# Design review: a minibinder for an archaeal SprT-like domain-containing protein

The target was an SprT-like domain-containing protein from Archaea.

Target sequence: MRDNNWLESTFETIYEKLIPEIERENEITIRFGKFWKNKFGQISLQKDGSSQILINSFFRNKEIPEYIIHTTIAHELIHYMHGFQSPREQQFRYPHQGNIVNKELKKRGFGQLLELEKNWVRTIWWPTHKSLSSQRKSHMLFTD

Starting binder sequence: QLPPEIEELFMKIYEEEGNLDYALIDVLNELGENISDEEVLALVKLMFDDDFAKEIRKYFSVDEIREVLLDYAEQGGKEDLEDLFRAKLKEKQ

The two are predicted to dock like this:
Amino acid sequence: MRDNNWLESTFETIYEKLIPEIERENEITIRFGKFWKNKFGQISLQKDGSSQILINSFFRNKEIPEYIIHTTIAHELIHYMHGFQSPREQQFRYPHQGNIVNKELKKRGFGQLLELEKNWVRTIWWPTHKSLSSQRKSHMLFTD
Amino acid sequence: QLPPEIEELFMKIYEEEGNLDYALIDVLNELGENISDEEVLALVKLMFDDDFAKEIRKYFSVDEIREVLLDYAEQGGKEDLEDLFRAKLKEKQ
């Protein structure tokens, strides 16, 4: 299983590849969050002024390709750069208007990974979620 | 298995937004109260595991489900969608 230390190291790698020119104006934290079916990740500005990125805890399982975590982190970092859930000046009225996130990701070299993600979501994610959810329920039943 | 038109709707939403939960929120905000009963039921079946989707449909009318989905979208996904349904299930039981 992937842990938060692996995730933190991966976050730093993606930050350097995606937005190396963007200064962090607050603390950005990352951790595995809840087990979601309808979410891969989220970013939220905390009351202490930090921005927190949560990644779907099903993605701790190495069956989930690393590039899914890479594109998820990258997506949240584009929101941060655009001023959403961030102390940065907001550049757009809405976080997803006009496909601005995917356009930025393509511009920054993440276009091929986005295509891999689309194909994976279309064919693999839902059966995988069903399998992982069943394993989690069975594990809880047979352990204290 | 999901009907092909429902899977196609989901993938259209995802391709436009690049994020599953924001795509859902944006589509719900655009369609508003005009989302059809068939689309509401398809979204429940798509977004939740089979057991929970069946439980929702057992205790909620389509109109109640629509209301929860639209409220979730209006709040920008502030609370987790599954948690919202579970809280309302407690009120019914």

All structures and binding outcomes here were computed predictions, with no experiment behind them.

## Contacts around the target's Lys34–Phe40 loop and His96

Scoring Leu20 to Glu suggested poorer binding than the starting design, which remained the template. Leu20, in binder helix 2, had rested against target Asn38 and Phe40, whereas the variant could not be placed reliably. Burying a carboxylate beside an aromatic ring was probably costly.

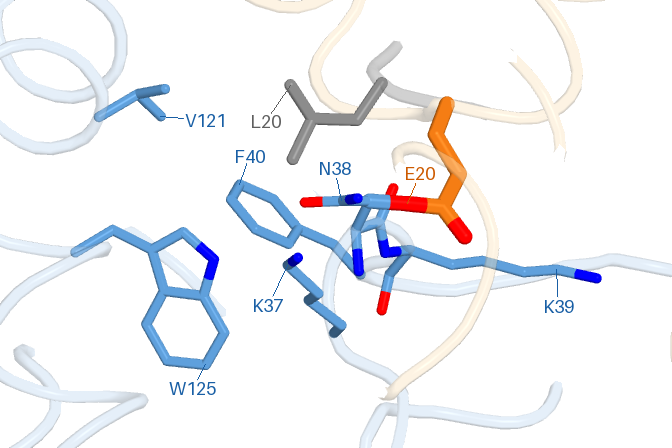
Leu20 to Glu, with the old side chain gray, the new one orange, and target residues including Asn38 and Phe40 blue. Only one of the repeated predictions is pictured each time, with dashes for its possible hydrogen bonds; the text follows the consensus of the predictions, so the two can differ.

With Asp80 to Gln, predicted binding weakened, and the substitution was dropped. The binder's loop aspartate had hydrogen-bonded to target Trp36, and no dependable pose emerged without it. A short, acidic side chain may have suited this lysine-rich target loop better than a neutral amide.

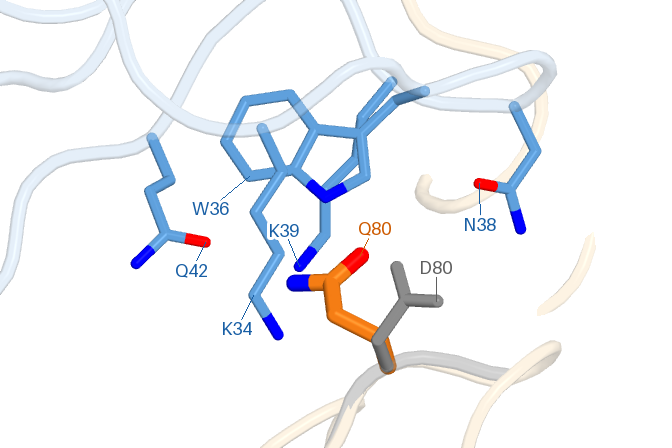
Asp80 to Gln, overlaid on the earlier pose beside target Lys34, Trp36 and Lys39.

The Tyr22 to Met variant was predicted to bind better and became the template. In helix 2, tyrosine had touched target His79 and His96; methionine kept only His96. Binder Asp80 gained a salt bridge to target Lys34, so the benefit may have been indirect.

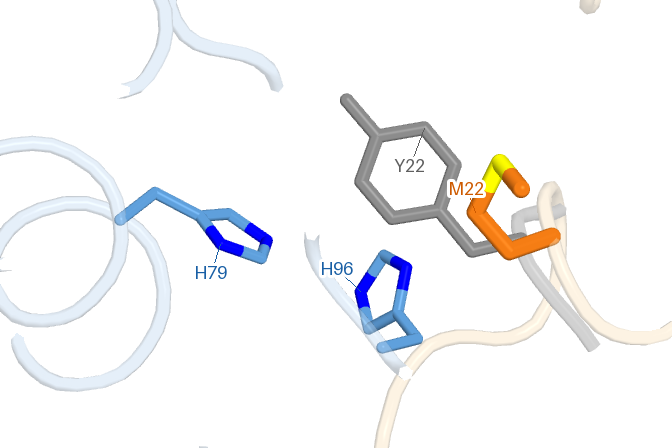
Tyr22 to Met beside target His79 and His96.

## Binder helices 3 and 4

After Lys45 to Glu, affinity was expected to stay put, and the template was kept. Both versions of this helix 3 residue made a backbone hydrogen bond to target Lys37, which probably explained why charge reversal was tolerated. Binder Asp80 added a salt bridge to target Lys39 without evident benefit.

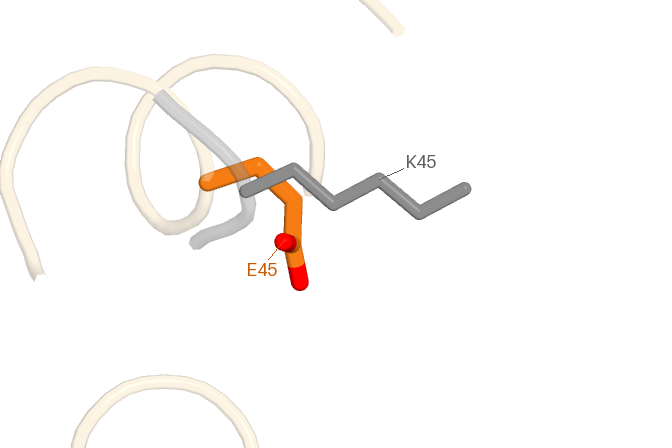
Lys45 to Glu, with no target residue near enough to draw.

The binder was changed by Tyr59 to Trp, with no net effect on modelled binding, so tyrosine stayed. This helix 4 position lost its packing against target Phe142, while binder Asp80 again reached target Lys39. The lost contact was perhaps minor, or else offset.

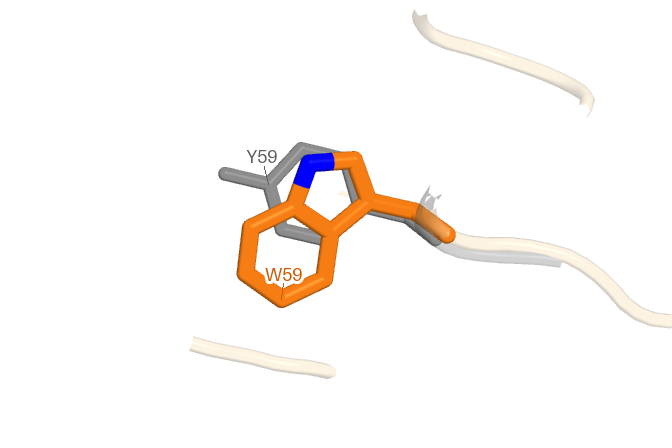
Tyr59 to Trp, overlaid on the new pose, with no target residue in drawing range.

## Binder helix 1 and the acidic loop residues

Scoring Tyr14 to Phe pointed to poorer binding, and the template stood. The helix 1 ring still lay against target Val121, but its hydrogen bond to target Glu117 gave way to simple packing, suggesting that the hydroxyl mattered. Binder Met47 also lost its packing with target Asn38, and binder Asp80 its salt bridge to target Lys34.

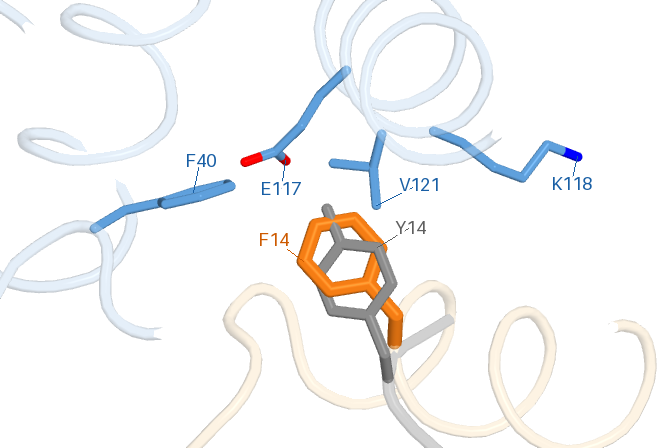
Tyr14 to Phe among target Phe40, Glu117, Lys118 and Val121.

With Asp21 to Gly, Asp49 to Glu, Asp51 to Glu and Asp80 to His, predicted binding weakened sharply. The design had no reliable pose and was discarded. Binder Asp21 had bonded to target Asn38 and Lys39, and binder Asp80 to target Lys34 and Trp36, while the other two only grazed the target. Losing those salt bridges to lysine was a plausible cause, though no substitution was isolated.

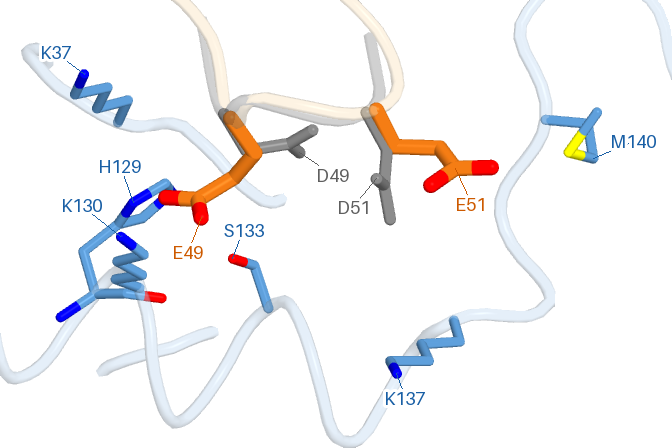
Asp49 to Glu and Asp51 to Glu, overlaid on the earlier pose near target Lys37, His129, Ser133 and Lys137.

## The end of binder helix 3 at target Asn38

The Met47 to Gln variant bound better in the prediction and became the template. Packing against target Asn38 was replaced by a hydrogen bond between the two backbones, so glutamine may have helped by letting the main chain settle. Binder Asp21 gained contact with target His96 and binder Asp80 a salt bridge to target Lys39, although binder Arg86 approached the like-charged target Lys34.

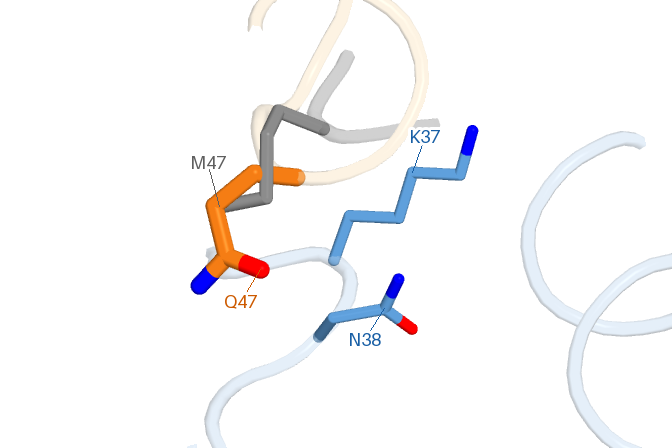
Met47 to Gln beside target Lys37 and Asn38.

After Gln47 to Leu, affinity was expected to fall steeply, so glutamine stayed. The template's backbone bond to target Asn38 gave way to an uncertain pose. A branched hydrophobic side chain may have fitted this polar site less well than flexible, unbranched glutamine or methionine.

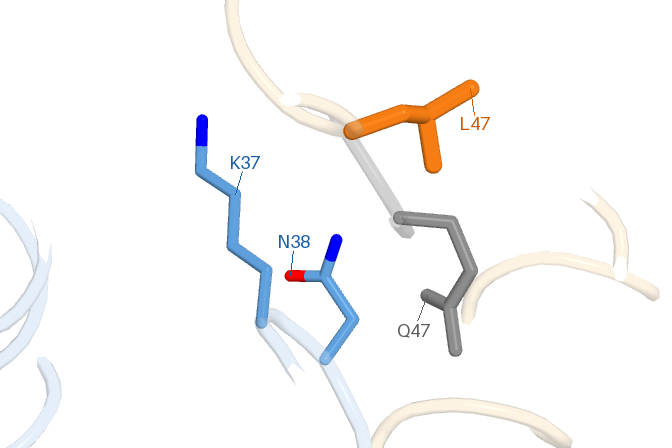
Gln47 to Leu beside target Lys37 and Asn38.

The binder was changed by Glu7 to Asp, Gln47 to Phe, Phe48 to Pro and Gly76 to Gln, and predicted binding was severely impaired. The design could not be positioned with confidence and was dropped. Binder Glu7 had leaned on target Trp126 and binder Gln47 had bonded to target Asn38; the two loop positions had made only glancing contact. A bulky ring followed by proline might have distorted the helix end, but the effects could not be separated.

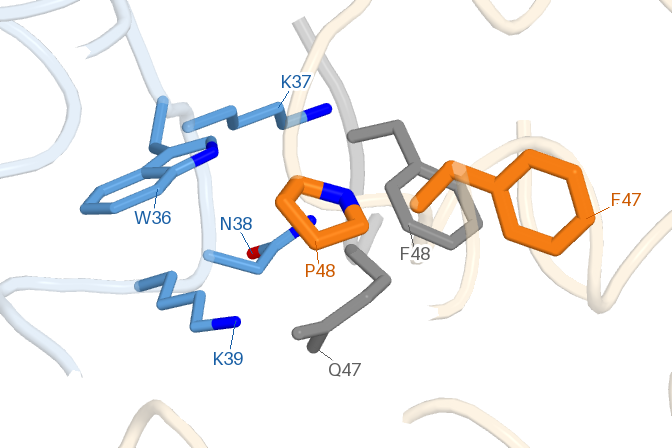
Gln47 to Phe and Phe48 to Pro beside target Trp36, Lys37, Asn38 and Lys39.

## The face formed by binder helices 1 and 2

Scoring Tyr14 to Phe, Leu20 to Phe, Asp21 to Tyr and Lys45 to Asp suggested much poorer binding, and none was kept. Binder Phe14 lacked the hydrogen bond to target Glu117, and binder Phe20 traded target Phe40 for Val121. Binder Tyr21 reached target Lys39, His75, His96 and the Gly41 backbone, while position 45 kept its backbone bond. The added contacts did not rescue the design, in which only Tyr14 to Phe had been unfavorable in a test of its own.

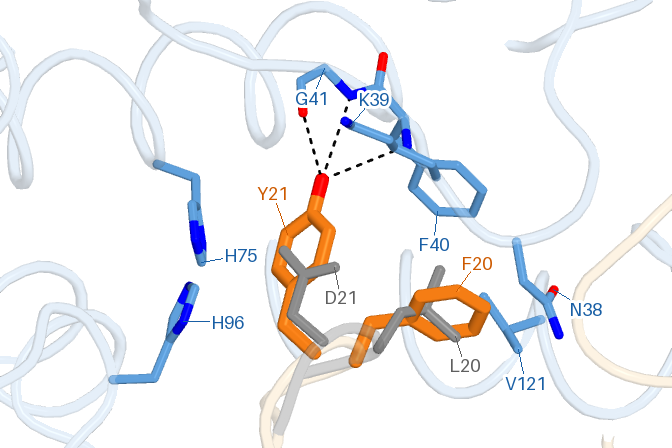
Leu20 to Phe and Asp21 to Tyr near target Asn38, Phe40, Gly41, His75, His96 and Val121.

With Glu15 to His, modelled binding held steady, as did the template. Glutamate had formed a salt bridge with target Arg122. Histidine hydrogen-bonded to that arginine instead, kept the packing, and added packing and a backbone hydrogen bond with target Lys118, apparently an even exchange.

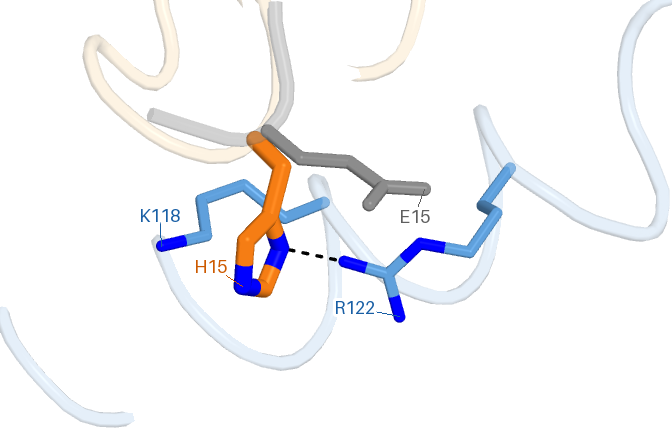
Glu15 to His beside target Lys118 and Arg122.

The variant with Phe10 to Met, Tyr14 to Met, Gly18 to Tyr and Asp21 to Asn was predicted to bind far worse and was set aside. These positions had engaged target Trp126, Glu117, Asn102 and His96, respectively, and no trustworthy pose remained. Removing aromatic rings from helix 1 or replacing a flexible loop glycine could each have contributed.

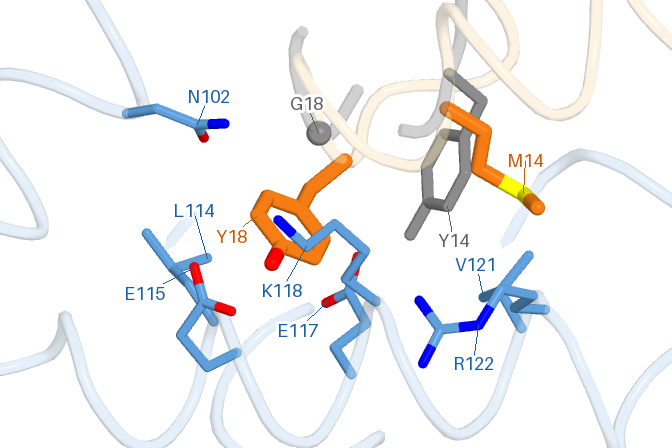
Tyr14 to Met and Gly18 to Tyr, overlaid on the earlier pose near target Asn102, Glu117, Lys118 and Val121.

After Met22 to Tyr, Asp26 to Tyr, Asn29 to Lys and Phe48 to Met, affinity was expected to rise greatly, and this design became the template. The restored Tyr22 touched target His96 as methionine had, while binder Tyr26 and Lys29, like their predecessors, made no lasting contact. Binder Met48 formed a backbone hydrogen bond to target Lys37, which phenylalanine had only brushed.

The pose also shifted. Backbone bonds to target Asn102 passed from binder Glu17 and Gly18 to Glu15 and Glu16, binder Glu17 settled against target His96, and binder Glu7 left target Trp126. This reseating may have produced the gain, but no single substitution could be credited.

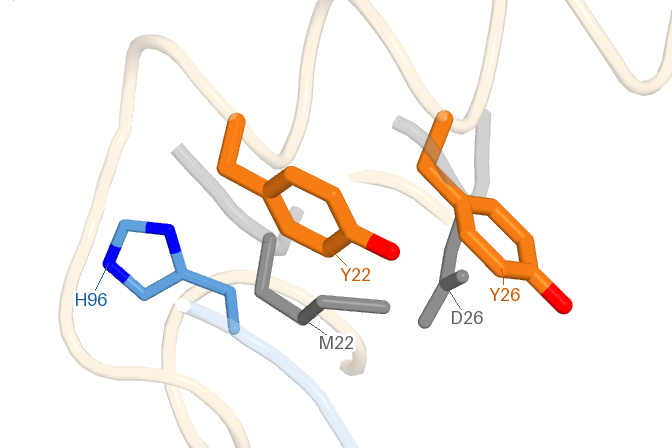
Met22 to Tyr and Asp26 to Tyr, shown with target His96.

## Binder helix 1 and contacts from helices 3, 4 and 6

The binder was changed by Phe10 to His, Gln47 to Leu, Ile56 to Tyr and Asp83 to Trp, and a large predicted loss of binding followed. The template was retained. In a shifted pose, position 10 lost its packing against target Trp126 and position 83 its salt bridge to target Lys34, although binder Glu82 took over that lysine. Positions 47 and 56 lost their faint contacts. Leu47, already unfavorable alone in an earlier template, may have contributed.

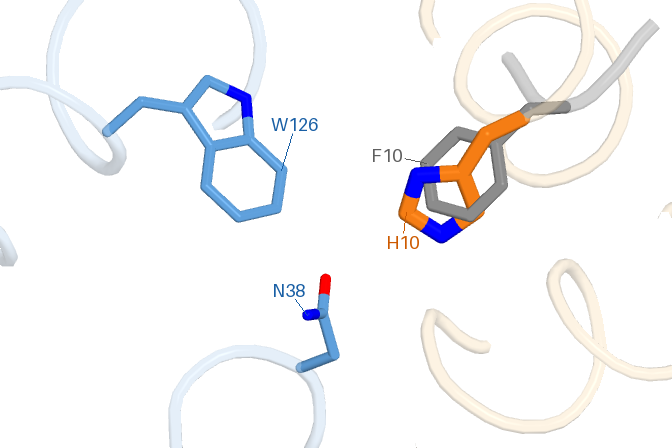
Phe10 to His with target Asn38 and Trp126.

Scoring Tyr14 to Trp, Glu17 to Asn, Gln47 to Trp and Arg86 to Asp suggested far poorer binding, and the design was dropped. The binder moved, and its Trp14 lodged among target Phe40, Trp125 and Trp126 with no bond to target Glu117. The larger ring possibly displaced binder Phe10 and Leu20, which lost packing there. Binder Asn17 lacked glutamate's hydrogen bonds to the target's Gln97–Asn99 backbone, position 86 lost target Met140 and Leu141, and position 47 remained marginal.

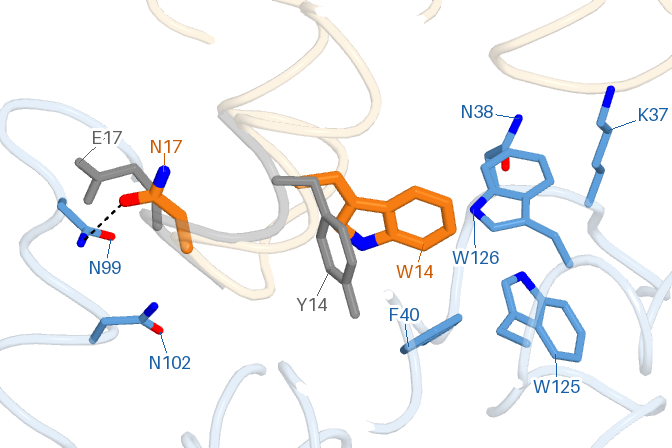
Tyr14 to Trp and Glu17 to Asn, overlaid on the new pose near target Phe40, Asn99, Asn102, Trp125 and Trp126.

With Ile56 to Met, predicted binding held steady, and isoleucine was kept. This helix 4 residue had only skimmed target Leu141, and methionine made no stable contact. Binder Phe52, Glu55 and Arg86 also lost interactions with target Met140 or Leu141, suggesting that this edge contributed little.

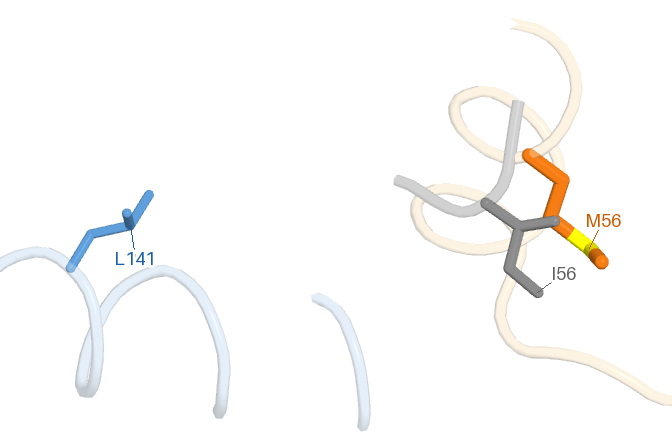
Ile56 to Met beside target Leu141.

## What the target wanted from a binder

The best design overall carried Asp26 to Tyr, Asn29 to Lys, Met47 to Gln and Phe48 to Met, with position 22 back at tyrosine. Its interface was modelled with confidence, and it was predicted to bind far better than the starting design.

Final binder sequence: QLPPEIEELFMKIYEEEGNLDYALIYVLKELGENISDEEVLALVKLQMDDDFAKEIRKYFSVDEIREVLLDYAEQGGKEDLEDLFRAKLKEKQ

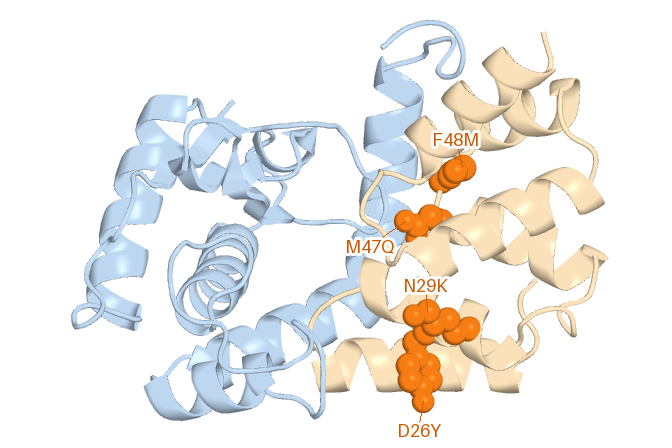
The final complex, with the target pale blue, the binder pale orange, and side chains that differ from the start as orange spheres.

The predictions favored a hydrophobic center, with binder Phe10, Met11, Tyr14 and Leu20 covering target Phe40, Val121 and Trp126. Single substitutions supported tyrosine at 14, with its hydrogen bond to target Glu117, and leucine over glutamate at 20. Evidence for Phe10, and for binder Glu17 against the target's Gln97–Asn99 backbone, came only from contacts and combined substitutions.

At the target's Lys34–Phe40 loop, they favored acidic partners, especially binder Asp80, and backbone hydrogen bonds from binder positions 21, 45, 46 and 48. Glutamine fared best at 47, although its contact was slight in the final pose. Binder positions 15, 45, 56 and 59 each tolerated the one substitution tried alone.

The predictions argued against an acid at 20, losing the hydroxyl at 14, leucine at 47 and glutamine in place of Asp80. Combinations that replaced established contact residues fared far worse, whereas the one that improved predicted binding mostly changed positions with little or no target contact.